# Fitting a helical minibinder to parsley plastocyanin

The binder covers a surface of Petroselinum crispum plastocyanin A/B built mostly from loops, where nonpolar side chains lie beside exposed backbone and acidic groups. Plastocyanin is a copper protein that carries electrons in photosynthesis.

Target sequence: AEVKLGSDDGGLVFSPSSFTVAAGEKITFKNNAGFPHNIVFDEDEVPAGVNAEKISQPEYLNGAGETYEVTLTEKGTYKFYCEPHAGAGMKGEVTVN

Starting binder, 93 residues: KKFHLKRARILFEKAYGMMQNALENGDLDRAFMLMNFFRESIASLKIDVEEMVAEYPDDVSDELIESVNEALEEYGEEYEDFVEEYERVARSQ

The predicted pose of the binder on its target:
């Protein structure tokens, strides 16, 4: 699955912001607009036993085309956000089946 | 949902450098896009701080609030200065 950081028209968003993957399926976060973004999983909104810090990418992806890849094996819903843009609504969720 | 001032400062520093570089290279469309992202990031930071103060008042010191307000003022001034420079360059084309 591929998730854009920043929409084509300049939105501070994840695109898609809600999606489903199979356990172990690769998720690729890709900087689209070339503005800095990060991906932080909410420690209170991940399945039990999941270490949110371990799956997060707090260092910024700055340039268009930069990526962060992660695989999630525990089934459930994971919520994440871009730290500096959470107030603007840059949040997302992935469900692992 | 945690605010992180240090990482916010890094974002604004990098973004401002990108804005300056785009303008210096004459890429006005990119400069315009970046300065709009910069403005929206300031608005986002304001919202995050307001929510942090409202939801976690015991975790927010006066020193932190003052530091964030100083940063917001600084970023606002940087934005305004950049818009003026952008407009000057755009008029010269």
């Amino acid at each position: 699955a591929e998730v854009k950081l920043g929409s084509d028209d300049g939105g501070l968003v994840f695109s898609p912001s809600s999606f489903t993957v199979a356990a172990g399926e690769k998720i690729t976060f890709k900087n689209n607009a070339g503005f800095p973004h990060n991906i932080v999983f909410d420690e209170d909104e991940v399945p039990a036993g999941v270490n949110a810090e371990k799956i997060s990418q707090p260092e910024y992806l700055n340039g268009a085309g930069e990526t962060y890849e992660v695989t999630l094996t525990e089934k459930g819903t994971y919520k994440f956000y871009c730290e500096p843009h959470a107030g603007a609504g840059m949040k997302g969720e992935v469900t692992v089946n | 949902k945690k605010f992180h001032l240090k990482r916010a400062r890094i974002l604004f520093e990098k973004a401002y450098g990108m804005m300056q570089n785009a303008l210096e290279n004459g890429d006005l469309d990119r400069a315009f896009m970046l300065m709009n992202f910069f403005r929206e990031s300031i608005a986002s930071l304001k919202i995050d701080v307001e929510e942090m103060v409202a939801e976690y008042p015991d975790d927010v010191s006066d020193e932190l609030i003052e530091s964030v307000n100083e940063a917001l003022e600084e970023y606002g001034e940087e934005y305004e200065d950049f818009v003026e420079e952008y407009e000057r360059v755009a008029r010269s084309q």

The binder's first helix lies against target F35, P36, Y60 and N62, while its second runs from target L12 and F35 to the stretch from P84 to A88. Nothing here is measured in a laboratory: structures and outcomes alike are computed. Each trial makes swaps in the incumbent, the best binder so far.

## Trial 1: F to M at position 37

With methionine here, the binder is predicted to bind more tightly and becomes the incumbent. This second-helix residue keeps the ring's contacts with target G10, L12 and F35 but loses A33, while binder K1 settles against target Y81. A flexible side chain may fit more easily, though the contacts do not establish why.

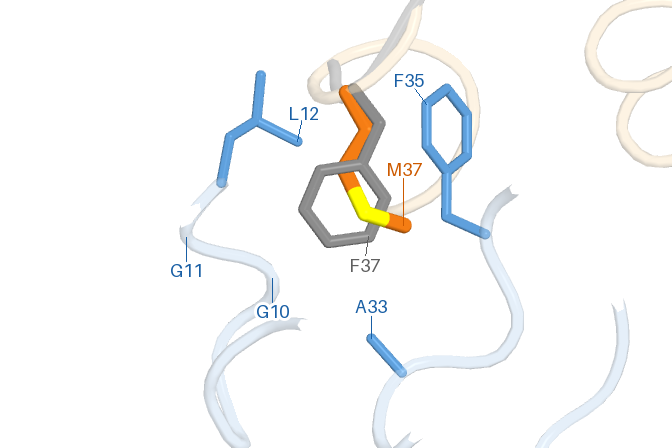
F to M at position 37 near target G10, L12 and F35, with the old side chain gray, the new orange and target residues blue. Only one of the repeated predictions is pictured each time, with dashes for its possible hydrogen bonds; the text goes by what most predictions agree on, which may be fewer bonds.

## Trial 2: K to R at position 1

Arginine leaves the prediction about level and is not kept. Binder K1 touches target Y81 but sits near the like charge of target K91. R1 has no steady partner, so losing both may cancel out.

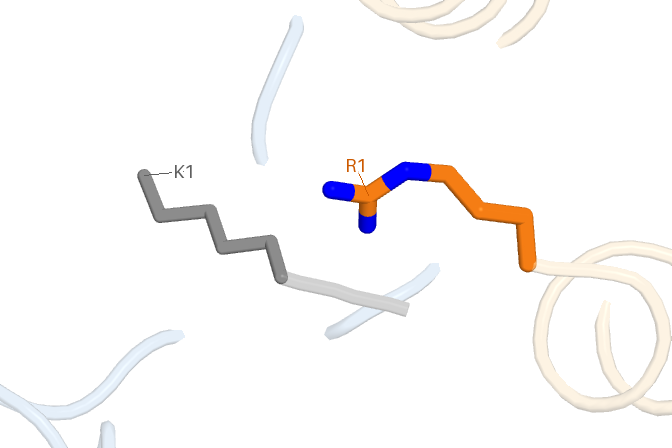
K to R at position 1, with the old binder laid onto the new pose.

## Trial 3: H to N at position 4, M to F at 37, E to I at 40, D to E at 48

Together these swaps make little predicted difference, and the incumbent stays. Binder E48 adds target A86 to the backbone hydrogen bonding that D48 makes with target G87. Positions 37 and 40 keep their partners, and position 4 still only grazes target E83.

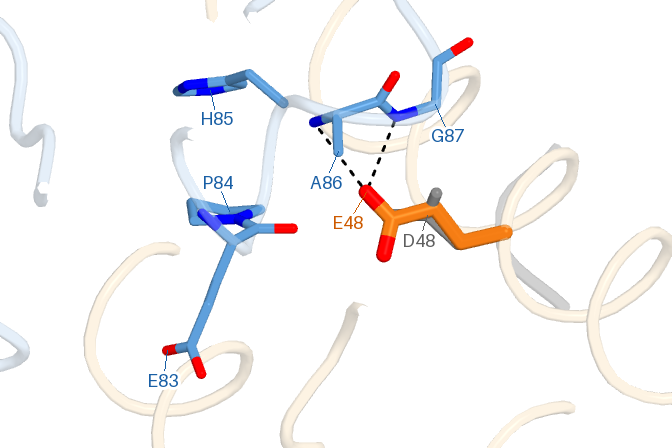
D to E at position 48 beside target A86 and G87.

## Trial 4: L to I at position 11, A to H at 15, M to T at 37, S to F at 44

This set comes out far behind in the prediction, with no reliable placement on the target. In the incumbent, S44 hydrogen-bonds to the backbone of target P84, G87 and A88. Phenylalanine lacks the hydroxyl and needs more room, a plausible cause, though the other swaps also alter interface residues.

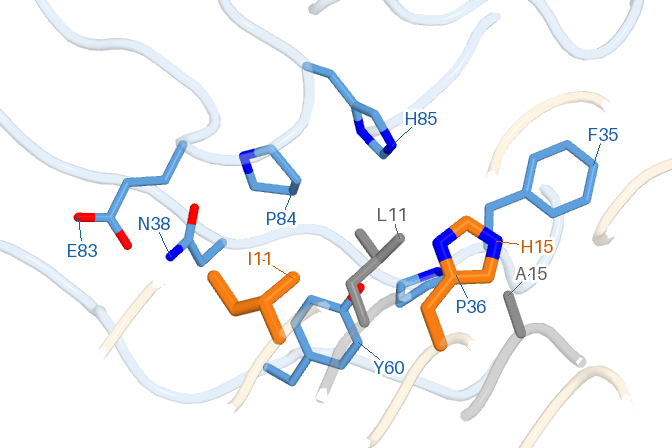
L to I at position 11 and A to H at 15 near target F35, P36 and Y60.

## Trial 5: K to W at position 1, L to W at 11, S to I at 41, D to S at 48

The variant is predicted to bind far more weakly, and its pose is uncertain. Tryptophan may be too large for binder L11's place among target P36, Y60 and P84. Isoleucine also cannot reproduce the hydrogen bond from binder S41 to target H85.

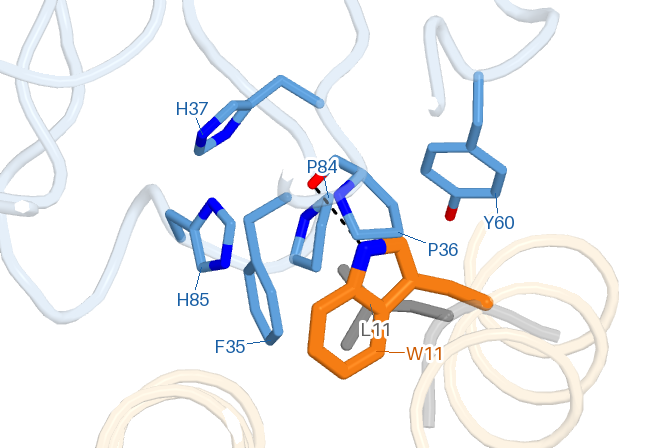
L to W at position 11 among target P36, Y60 and P84.

## Trial 6: L to T at position 11, M to K at 37, I to L at 47, D to L at 48

Much weaker binding is predicted for this combination. Binder T11 hydrogen-bonds to target Y60 but gives up P36, and binder L48 loses the bond to target G87, which binder L47 still touches. Binder K37 bonds to the backbone of target G10, yet brings charge against nonpolar L12 and F35. The cost may be shared.

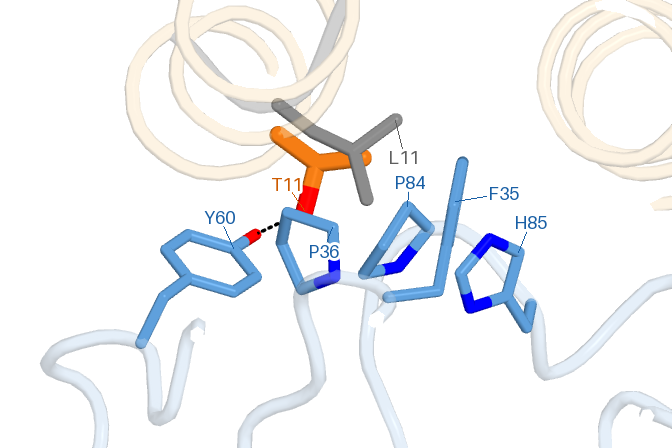
L to T at position 11 near target P36, Y60 and P84.

## Trial 7: H to R at position 4, I to K at 10, L to I at 11, E to I at 40

These swaps fall far behind in the prediction. Binder K10 largely loses isoleucine's contact with target Y60, while the other swapped positions keep their partners. That hardly explains so large a drop; perhaps isoleucine at 11, branching closer to the backbone, fits less well than leucine.

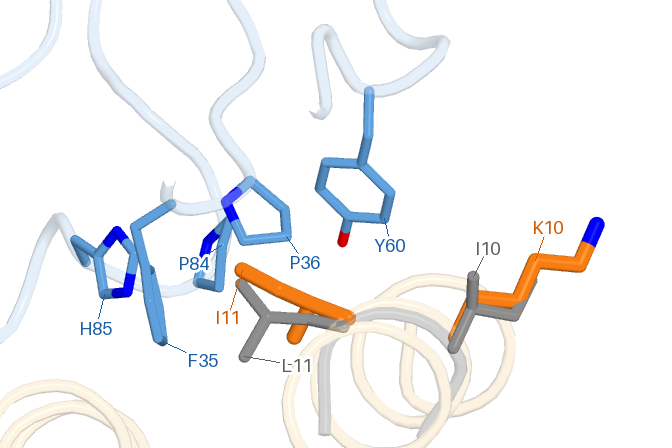
L to I at position 11 and I to K at 10 near target P36, Y60 and P84.

## Trial 8: K to I at position 2, L to V at 11, L to F at 34, S to E at 44

The prediction puts this design far behind and cannot place it confidently. Valine shortens the side chain that reaches target P36, Y60 and P84, while glutamate puts bulk and charge where serine meets the target backbone. Either could be responsible, but neither is tested alone.

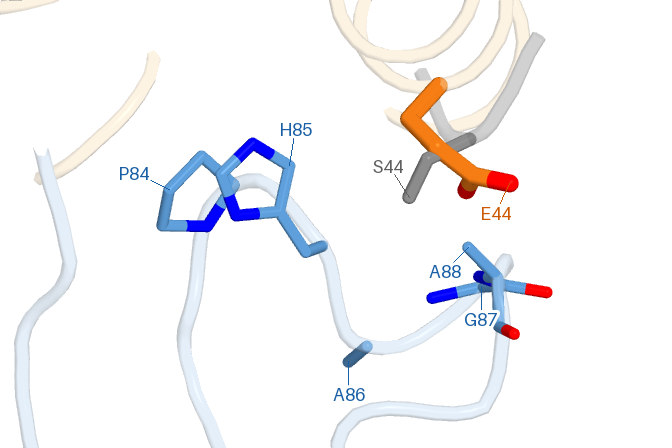
S to E at position 44 beside target P84 through A88.

## Trial 9: K to E at position 14

Reversing this first-helix charge leaves predicted binding about the same, so the incumbent stays. Binder E14 retains target N62 and adds P36, suggesting that charge matters little here.

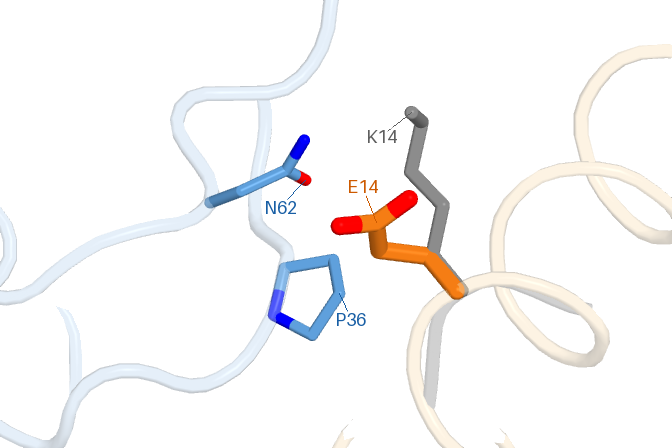
K to E at position 14 beside target P36 and N62.

## Trial 10: H to R at position 4, E to I at 40, D to E at 59, V to A at 68

The result is a predicted tie, and nothing is kept. Binder I40 touches target L12 as glutamate does, position 4 stays marginal, and 59 and 68 make no steady contact. Since the swaps at 4 and 40 are tolerated here, suspicion in trial 7 shifts toward positions 10 and 11.

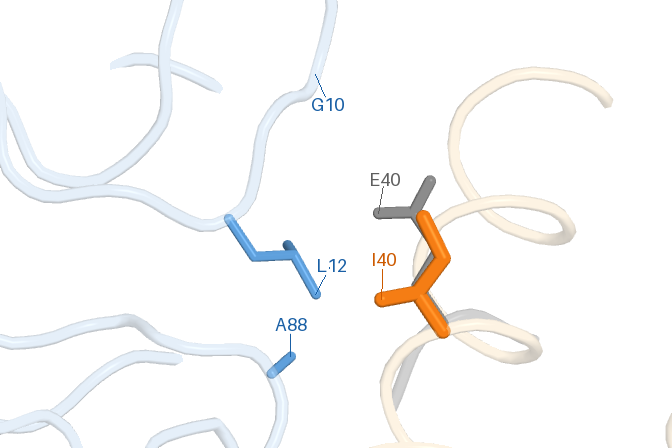
E to I at position 40 near target G10, L12 and A88.

## Trial 11: H to K at position 4, M to F at 37, E to I at 40, D to S at 48

This group comes out level in the prediction and is set aside. Binder S48 preserves the hydrogen bond to target G87, and the other swapped positions keep their contacts. Serine at 48 is therefore unlikely to explain trial 5 alone.

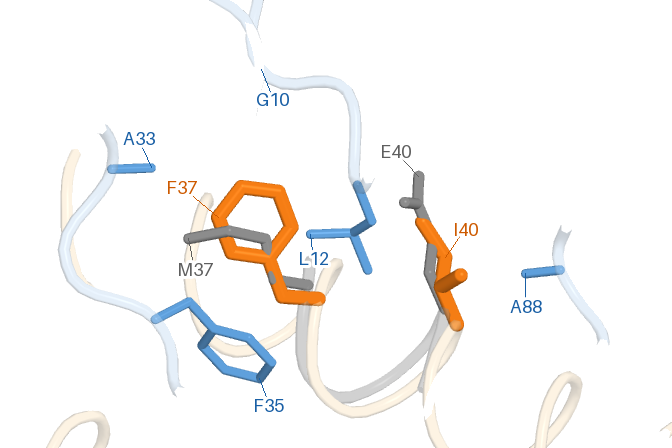
M to F at position 37 and E to I at 40 near target G10, L12 and F35.

## Trial 12: K to R at position 1, K to I at 14, M to A at 33, D to N at 48

The design comes out slightly ahead in the prediction, and all four swaps carry forward. Binder N48 hydrogen-bonds to the backbone of target E83 and P84 as well as G87, plausibly because its amide can donate to carbonyls where aspartate cannot. Binder I14 adds target P36, while binder A33 loses target G10 and binder R1 only brushes the surface. No single swap can take the credit.

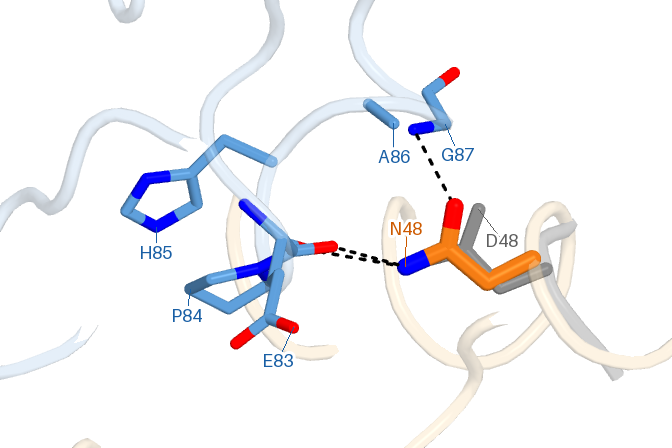
D to N at position 48 beside target E83, P84 and G87.

## Trial 13: E to R at position 55

Arginine here makes no appreciable predicted difference, and the incumbent stands. Neither side chain holds onto the target. Elsewhere, binder R1 gains salt bridges to target E43 and D44, perhaps offset by binder R30 losing its bonds to target A33 and G34.

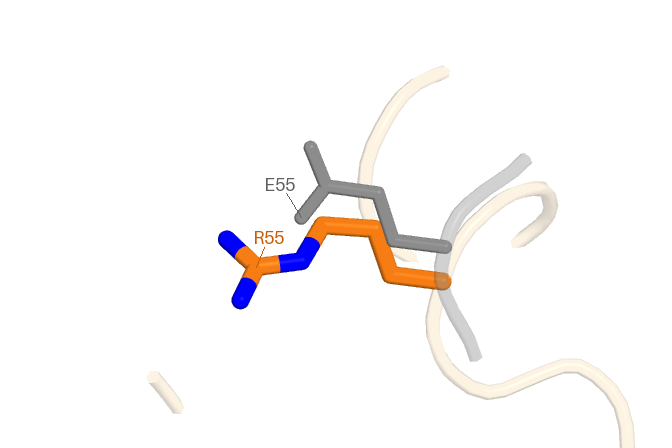
E to R at position 55, with no target residue close enough to draw.

## Trial 14: A to P at position 43

Proline ties with the incumbent in the prediction and is not adopted. Position 43 has no steady target contact either way. Proline can distort a helix, and binder L34 does lose target F35, but without evident cost.

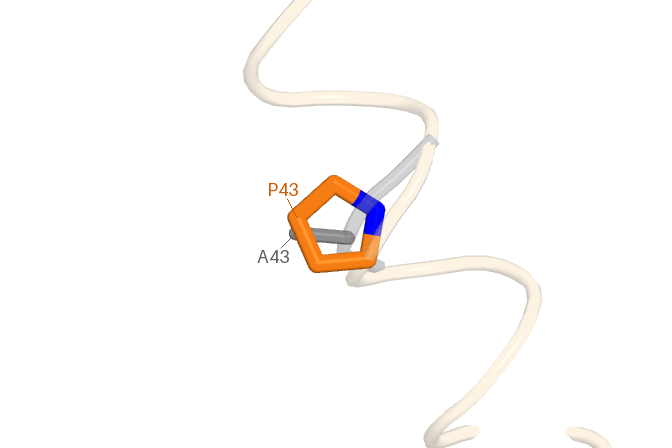
A to P at position 43, with no target residue in drawing range.

## Trial 15: M to F at position 37

Restoring phenylalanine leaves predicted binding essentially unchanged, so methionine stays. The ring trades target G10 for P36 and H85, keeping L12 and F35. Methionine's advantage in trial 1 apparently depends on the surrounding sequence.

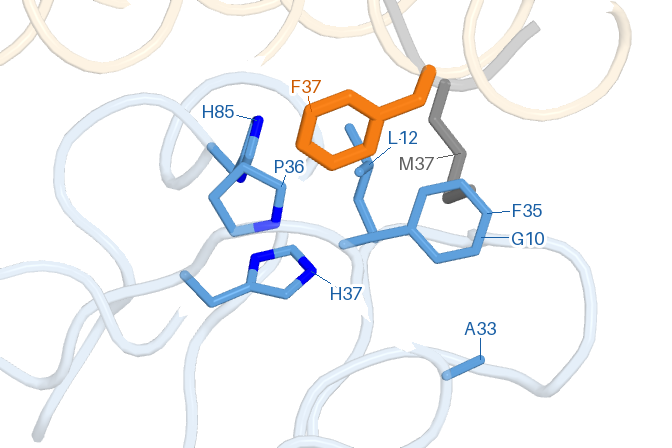
M to F at position 37 among target L12, F35, P36 and H85.

## Trial 16: I to Q at position 14, M to F at 37, I to R at 47, N to L at 48

This variant is predicted to bind more weakly. Binder L48 forfeits asparagine's hydrogen bonds, and binder Q14 only skims target P36 and N62. Those losses probably outweigh a new bond from binder R47 to target G87, since phenylalanine at 37 is neutral alone.

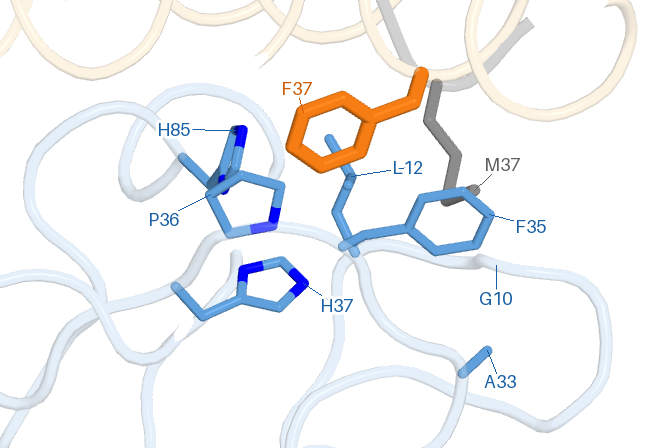
M to F at position 37 near target L12, F35 and H85.

## Trial 17: I to K at position 10, Q to R at 20, M to F at 37, E to R at 55

Slightly tighter binding is predicted, making this the incumbent. Binder F37 trades target G10 for P36, H37 and H85, and binder K10 retains target Y60. The new arginines make no steady contact, though added positive charge may suit this acidic target; the contributions cannot be separated. Tolerance of K10 here points toward position 11 in trial 7.

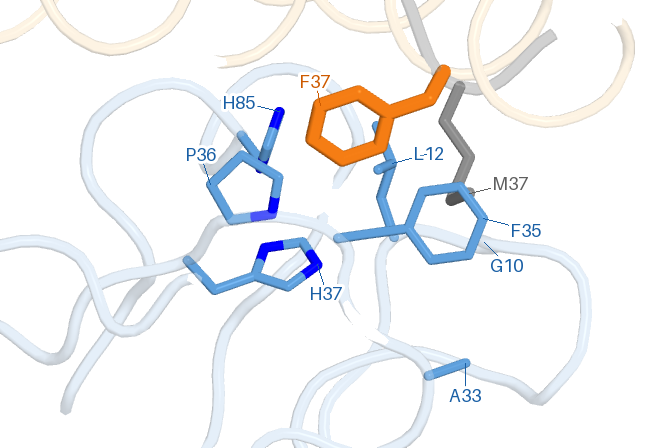
M to F at position 37 near target F35, P36, H37 and H85.

## Trial 18: R to N at position 1, H to Y at 4, R to S at 7, N to A at 48

These swaps come out far behind in the prediction. They remove the salt bridges from binder R1 to target D42 and binder R7 to target E83, along with binder N48's hydrogen bonds. New contacts from binder Y4 and S7, including hydrogen bonds to target E83, apparently cannot compensate.

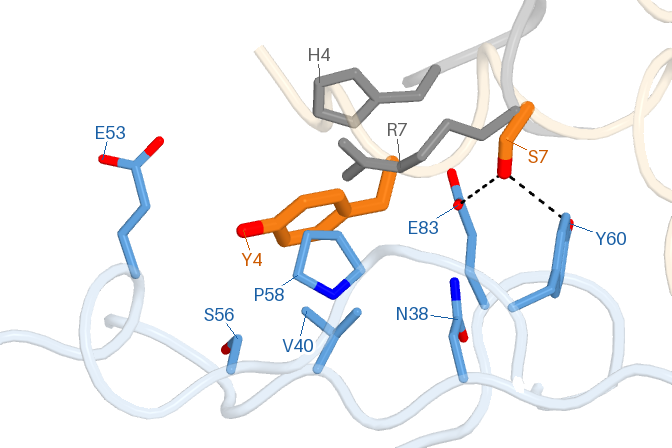
R to S at position 7 and H to Y at 4 near target P58, Y60 and E83.

## What this target wants from a binder

The best design comes from trial 17 and is predicted, in a confident pose, to bind far more tightly than the start.

Final sequence: RKFHLKRARKLFEIAYGMMRNALENGDLDRAFALMNFFRESIASLKINVEEMVARYPDDVSDELIESVNEALEEYGEEYEDFVEEYERVARSQ

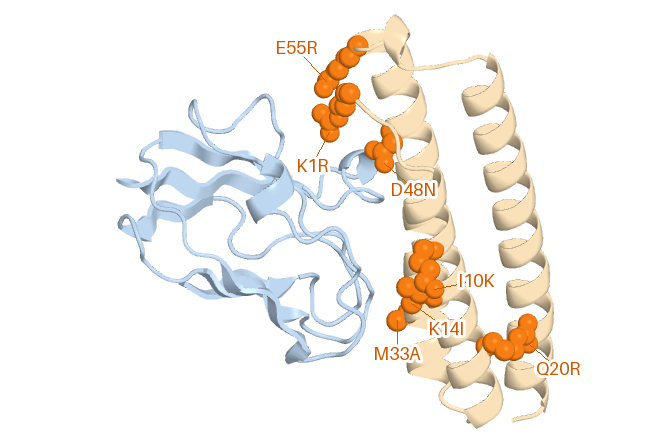
The final complex, with target pale blue, binder pale orange and side chains differing from the start as orange spheres.

The predictions favor leucine at binder position 11, against target P36, Y60, P84 and H85. Every design replacing it falls far behind, although always with other swaps present. Position 37 suits methionine or phenylalanine against target L12 and F35, and binder I14 and M18 cover target P36 and N62.

Around that core, the favored designs keep small hydrogen-bonding side chains: binder S41 for target H85, and binder S44 and N48 for the backbone between target E83 and A88. They also pair arginines at binder positions 1 and 7 with target acids, while positions 4 and 40 appear permissive. On the evidence of combined swaps, the predictions argue against bulk at 44, lysine or threonine at 37, and nonpolar side chains at 41 or 48.